Nanobody recognition of a strand and helix surface on an SRPBCC family protein

The surface covered by the binder, on an SRPBCC family protein from Mycoplasmatota, consisted mainly of a β-strand near the N-terminus and a helical stretch near the C-terminus. It offered exposed backbone groups, a hydrophobic patch and several charged side chains. The binder was a nanobody (VHH). All complexes described here were modeled, and all binding outcomes are predictions rather than measurements.

Target sequence: MKYEIQLEINEKVERVAALYIDKDLMHLWEQGLIRVDSHQGNLFETGSKGALVFMFNQTEMQMKVTVEKNRLPQSLSVIYEVPGAWNRFDVQFIDIGGRTKCICESEFIFDKPNNIPVEAFIDKTTEGMNHFKRFVEGKNA

Starting nanobody: QVQLQESGGGLVQAGGSLRLSCAVSGIIDGIMKMYWYRQAPGKQRELVAIISNDDIIAYADSAKGRFTISRDNTKNTVYLQMDNLKPEDTAVYYCNAQTSAGEYWGQGTQVTVSS

Backbone model:
Amino acid sequence: MKYEIQLEINEKVERVAALYIDKDLMHLWEQGLIRVDSHQGNLFETGSKGALVFMFNQTEMQMKVTVEKNRLPQSLSVIYEVPGAWNRFDVQFIDIGGRTKCICESEFIFDKPNNIPVEAFIDKTTEGMNHFKRFVEGKNA
Amino acid sequence: QVQLQESGGGLVQAGGSLRLSCAVSGIIDGIMKMYWYRQAPGKQRELVAIISNDDIIAYADSAKGRFTISRDNTKNTVYLQMDNLKPEDTAVYYCNAQTSAGEYWGQGTQVTVSS
């Protein structure tokens, strides 16, 4: 399953990219996140591995993270894994006259077929990126 | 009530281009997302593209790199620019509006791509 999302953020590329990987601030836009753990290397360096740790119903949940390639501020390629699902998320940040165009490409591979329509995954990804957009744009509200 | 009217379909040779339009009328203030779907004979309807009221855009894999969704708010019209068309793009193309009150469908426009 593959899809692409595009959005614009009213902030310069260098700051958007820096905020996207800021481990100390990530909980402010990544809902439910309680910490970022580095297990091999230091996230989000190229080739590093770790986890995003979420609190859900008093239970910690881990999403495994592998950074394939960090070329920030221009691009980042990250693999996310939970039981039963593998996701590659590629983000590009493009300067459009002092603002940023984000192009996000997502690929999912599942251990078992599912009947969940692609729209549901698009909606979830869009919601997450919109939270990031609002965080970046609303930091001075 | 939202009313949708697609246009711009037709017959085109493989490698060609078409621009579809979806004219939107009625009570448009509540529209959150606009969609393009397509349905080929004997197949399930599939997503092509989405544009939100905040101009967040999404594409299904089949449309990525070849199709472009856009909106002109002064004309209340959503577009689908389709480039490098292939015979497998032959379908009826529908626009859809999602609102807080529900979703609304156009009548569809036929796109036929010949080899």
């Amino acid at each position: 399953m593959k899809y692409e999302i595009q959005l614009e953020i009213n902030e310069k590329v260098e700051r958007v990219a820096a905020l996207y990987i800021d481990k100390d601030l990530m909980h402010l836009w990544e809902q439910g996140l309680i910490r970022v753990d580095s297990h091999q290397g230091n996230l989000f360096e190229t080739g590093s591995k770790g986890a995003l740790v979420f609190m859900f119903n008093q239970t910690e949940m881990q999403m495994k993270v592998t950074v394939e390639k960090n070329r920030l501020p221009q691009s980042l390629s990250v693999i996310y894994e939970v039981p039963g699902a593998w996701n590659r998320f590629d983000v590009q940040f493009i300067d459009i006259g002092g603002r940023t165009k984000c192009i996000c490409e997502s690929e999912f591979i599942f251990d078992k077929p599912n009947n969940i329509p692609v729209e549901a995954f698009i909606d979830k990804t869009t919601e997450g990126m919109n939270h990031f957009k609002r965080f970046v744009e609303g930091k001075n509200a | 009530q939202v009313q949708l009217q697609e246009s711009g379909g037709g017959l085109v040779q493989a490698g060609g281009s078409l621009r579809l339009s979806c004219a939107v009328s009625g009570i448009i203030d509540g529209i959150m997302k606009m969609y393009w779907y397509r349905q080929a004979p004997g197949k399930q309807r599939e997503l092509v593209a989405i544009i939100s009221n905040d101009d967040i855009i999404a594409y299904a894999d089949s449309a990525k790199g070849r199709f472009t969704i856009s909106r002109d708010n002064t004309k209340n019209t959503v577009y689908l620019q389709m480039d490098n068309l292939k015979p497998e793009d032959t379908a009826v193309y529908y626009c859809n509006a999602q609102t807080s009150a529900g979703e609304y469908w156009g009548q569809g426009t036929q796109v036929t791509v010949s080899s």

In the starting design, CDR2 ran alongside the target strand, with binder I57 and Y59 making backbone hydrogen bonds to target Q6 and E4, respectively. Binder I50, I56 and A58 supplied nonpolar packing, while K33 in CDR1 and several framework residues added further contacts. Each design was made from, and compared with, the best one so far, called the template.

The first design, A58H+Y59N in CDR2, was predicted to diminish binding greatly. In the template, binder A58 rested against target I122 and binder Y59 paired with the strand. The variant could not be placed reliably on the target, so its contacts offered no explanation.

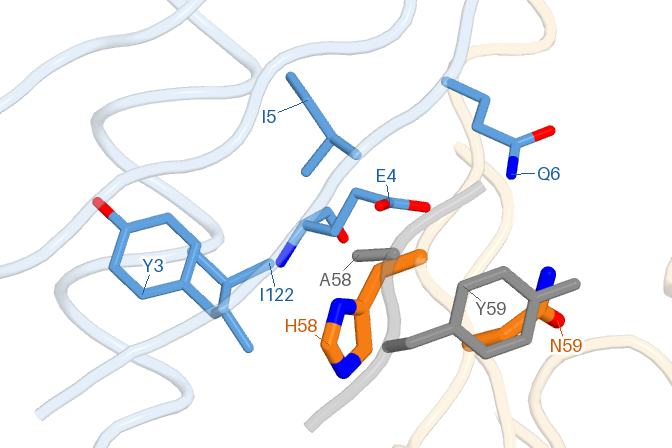
A58H+Y59N is shown near target E4, I5 and I122, with old side chains gray, new ones orange and target residues blue. These views use one predicted model apiece and draw its polar contacts as dashes; the text follows the consensus of the predictions, so the two can differ.

I57Y+A58R, also in CDR2, brought a large drop in predicted binding. No dependable arrangement emerged to replace the original contacts with target Q6 and I122. Arginine may have been too large for the space held by alanine, but the two changes were not separated.

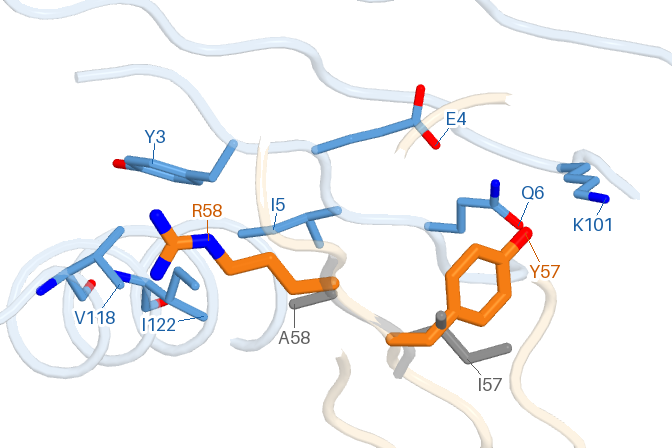
I57Y+A58R is laid onto the template's pose, near target I5, Q6, V118 and I122.

Y59N alone was predicted to diminish binding. The asparagine kept the backbone bond to target E4 and even added another hydrogen bond to that residue. The extra bond apparently did not make up for the lost aromatic ring.

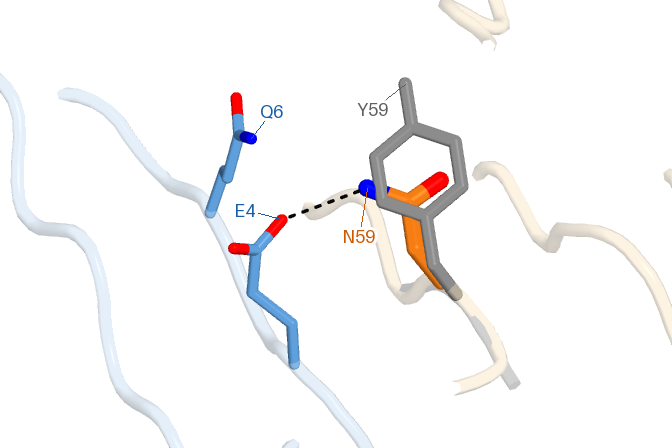
Y59N is shown beside target E4 and Q6.

With Y59D, predicted binding fell sharply. Where tyrosine had paired with the strand, the model now gave no trustworthy placement. A negative charge beside target E4 may have added repulsion to the cost of removing the ring.

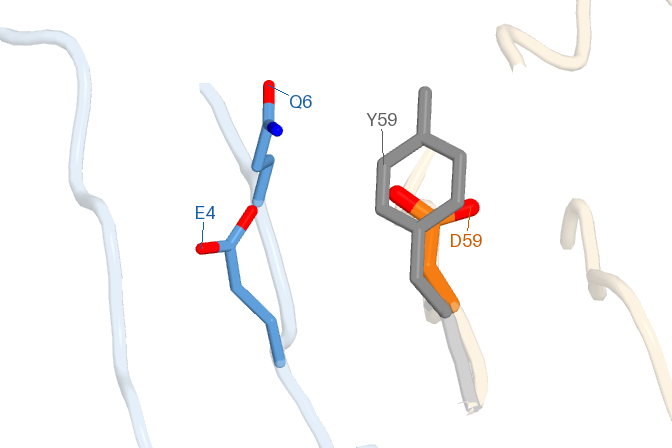
Y59D is shown beside target E4 and Q6.

The CDR2 pair D55N+Y59A was expected to diminish binding. Binder residue 55 only grazed target Q6 before and after, alanine kept the backbone bond to target E4, and binder I57 gained packing against target Q6. These contacts did not explain the decline, although the ring at position 59 was again missing.

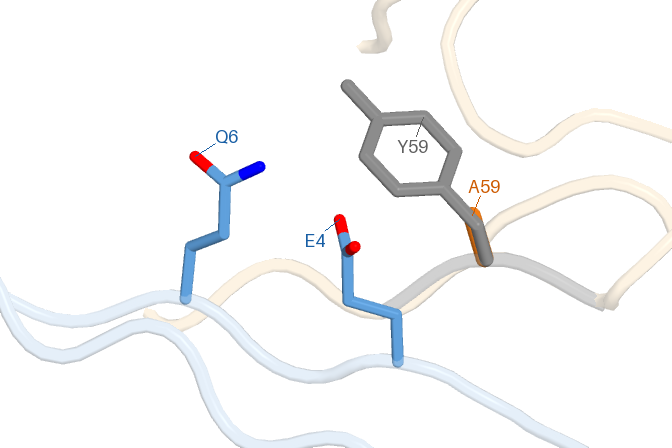
Y59A is shown with target E4 and Q6.

I56Y+I57L diminished predicted binding. Like the isoleucine before it, binder Y56 lay against target L7, T126 and N130, between strand and helix, and it added a hydrogen bond to N130. Binder L57 preserved the backbone bond to target Q6. The β-branched isoleucines may have suited this extended part of CDR2 better, though either change could have been responsible.

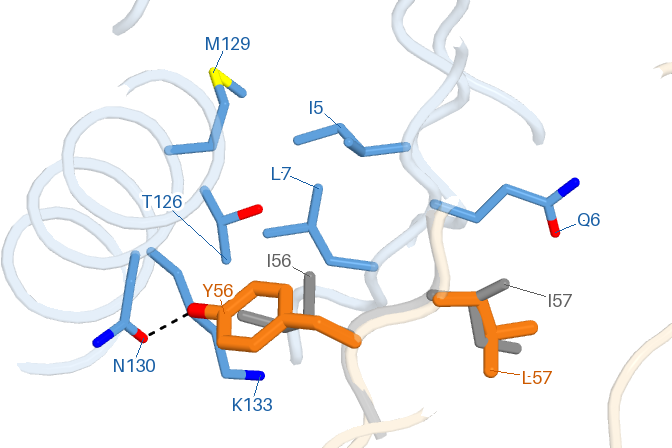
I56Y+I57L is shown among target Q6, L7, T126 and N130.

For I50W+D54N, both in CDR2, the prediction was diminished binding. Tryptophan retained the contact with target I122 and reached target T126, but binder A58 lost its own contact with I122. Binder residue 54 merely brushed target N130 in either form. The bulky indole may have disturbed the neighboring packing.

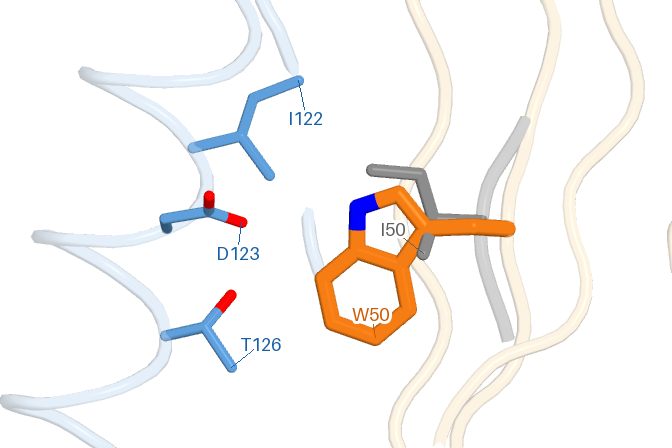
I50W is shown facing target I122, D123 and T126.

K33R+I56P, spanning CDR1 and CDR2, was predicted to diminish binding severely. Binder K33 had formed a salt bridge with target D123, and binder I56 had bridged strand and helix. The variant had no reliable modeled position. Arginine keeps the positive charge, whereas proline restricts the backbone and might disrupt strand pairing, but neither was tried alone.

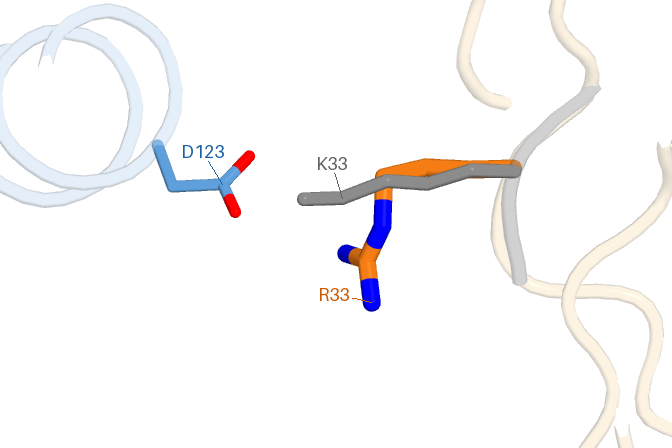
K33R is laid onto the template's pose beside target D123.

Y59F+S100R was predicted to boost binding, and this design became the template. Phenylalanine dropped the hydroxyl while keeping the ring and the backbone bond to target E4. Binder residue 100, in CDR3, made no persistent target contact as serine or arginine. The contacts did not account for the gain, and both changes were carried forward without either earning separate credit.

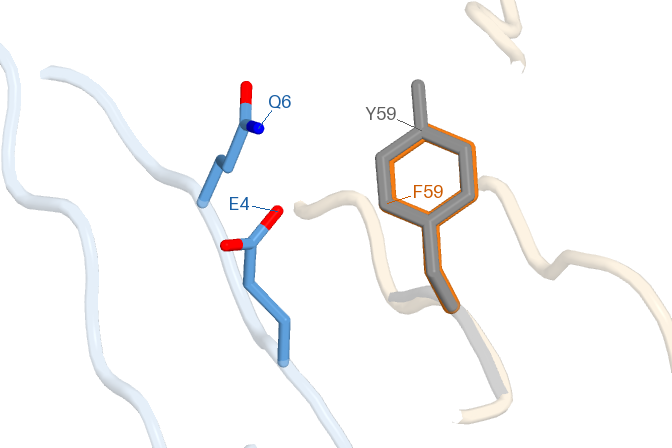
Y59F is shown beside target E4 and Q6.

On this template, F59I diminished predicted binding. The backbone bond to target E4 survived, so the difference presumably lay in the side chain. Together with the earlier changes here, this suggested a preference for an aromatic ring that hydrophobicity alone could not satisfy.

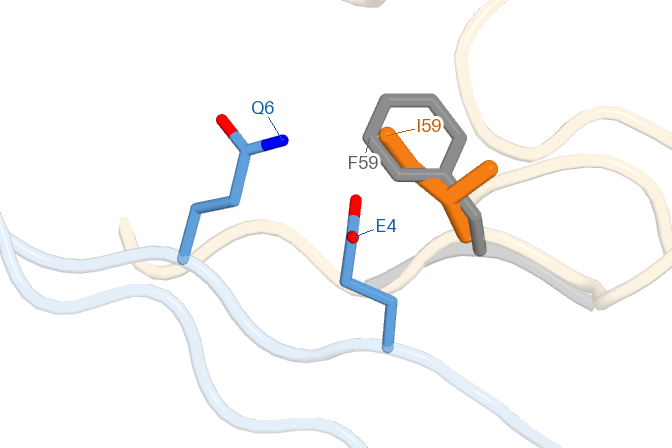
F59I is shown beside target E4 and Q6.

I50Y was predicted to diminish binding by a wide margin. The isoleucine had sat against target I122, whereas tyrosine touched target T126 instead. As in the tryptophan design, a large aromatic side chain seemed a poor fit here, and losing the I122 contact may have deepened the penalty.

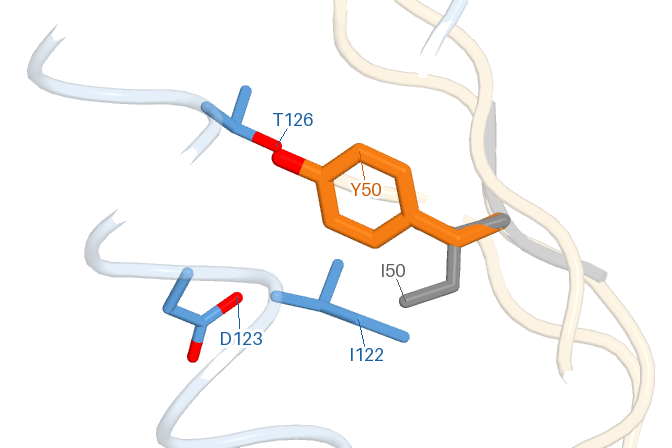
I50Y is shown facing target I122, D123 and T126.

S52Y, in CDR2, boosted predicted binding and was carried into the template. Serine had made no lasting contact, but tyrosine reached the helix, hydrogen bonding to target D123 and lying against target T126. Meanwhile, binder A58 shifted its contact from target I122 to target I5. The gain plausibly came from a side chain long enough to offer both a ring for packing and a hydroxyl for the carboxylate.

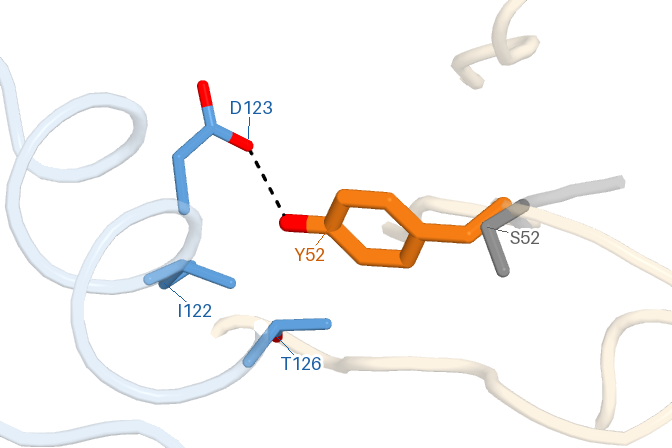
S52Y is shown with target I122, D123 and T126.

Y52W+F59G led to a steep fall in predicted binding. The template's contacts with target D123, T126 and E4 gave way to an uncertain placement. Tryptophan lacks tyrosine's hydroxyl, and glycine removes a ring while loosening the backbone, so either could have contributed.

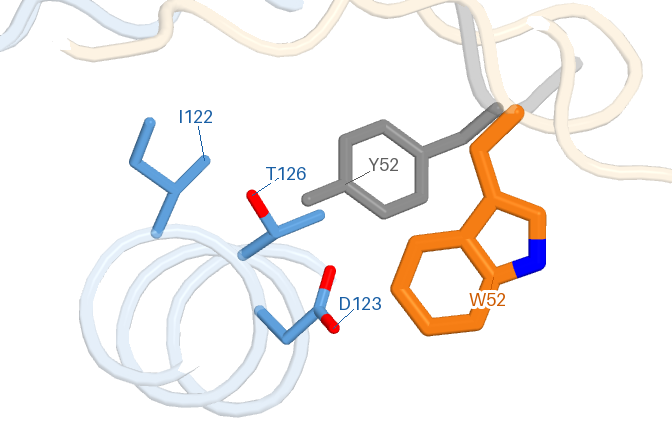
Y52W is laid onto the template's pose near target I122, D123 and T126.

Y52V+I56T was expected to diminish binding greatly. Valine lost the contacts that tyrosine had made with target D123 and T126. Threonine still touched target L7 and T126, and exchanged packing against target N130 for a hydrogen bond. Shorter reach at binder position 52 and less nonpolar surface at 56 were both plausible causes.

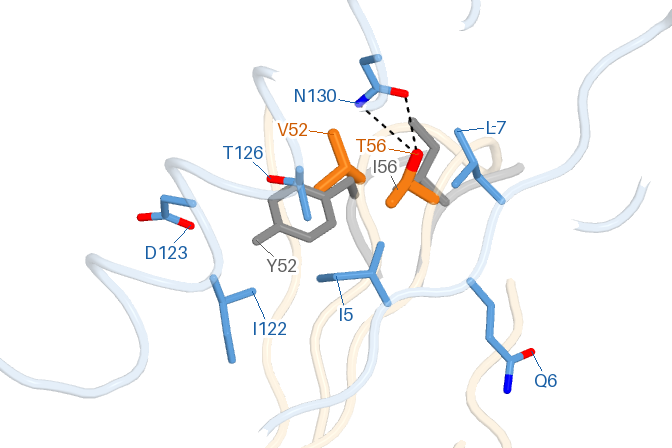
Y52V+I56T is shown among target L7, D123, T126 and N130.

D55H+A58N strongly diminished predicted binding. In the template, binder D55 formed a salt bridge with target K133 despite lying near the like charge of target E8, and binder A58 rested on target I5. The variant could not be positioned with confidence. Removing the negative charge may have cost more than it relieved, or asparagine may have fitted poorly in alanine's nonpolar site.

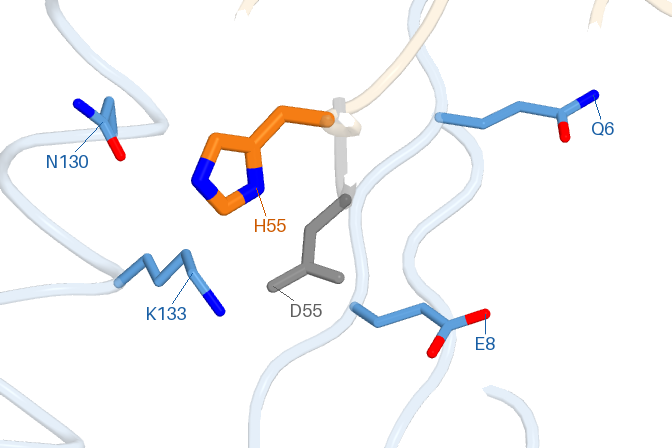
D55H is laid onto the template's pose near target Q6, E8, N130 and K133.

The best design overall carried S52Y+Y59F+S100R. It was predicted to bind far better than the starting nanobody, and its interface was modeled with confidence.

Final nanobody: QVQLQESGGGLVQAGGSLRLSCAVSGIIDGIMKMYWYRQAPGKQRELVAIIYNDDIIAFADSAKGRFTISRDNTKNTVYLQMDNLKPEDTAVYYCNAQTRAGEYWGQGTQVTVSS

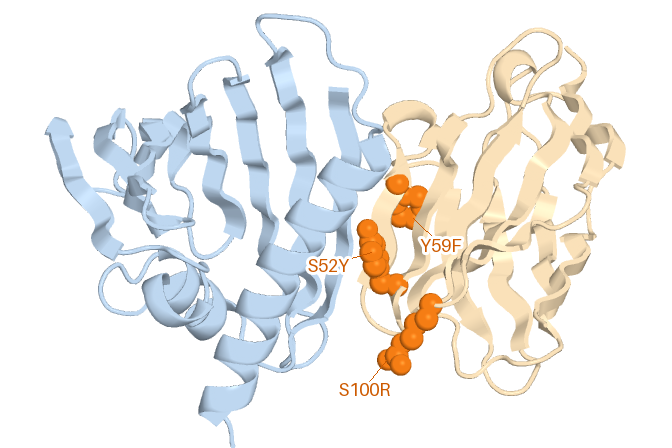
The whole final complex is shown with the target pale blue, the binder pale orange and the side chains of S52Y+Y59F+S100R as orange spheres.

The predictions favored a binder whose CDR2 paired with the target strand, through the backbone of positions 57 and 59, while also packing against the helical surface. The preferred binder side chains were isoleucine at 50, 56 and 57, a small alanine at 58, an aromatic ring at 59, and tyrosine at 52 to reach target D123 and T126. The evidence for positions 56 to 58 came only from combined changes. Around this core, binder K33, D55 and K64 formed salt bridges with target D123, K133 and E105, respectively. Framework residues Y37 and L47 covered the patch formed by target V118 and E119, and binder D61 touched target K2, although no framework position was varied.

The predictions disfavored bulky aromatics at binder position 50, nonaromatic residues at 59, especially aspartate, and designs that enlarged 58, replaced Y52 or put proline at 56. An added hydrogen bond did not by itself ensure better predicted binding.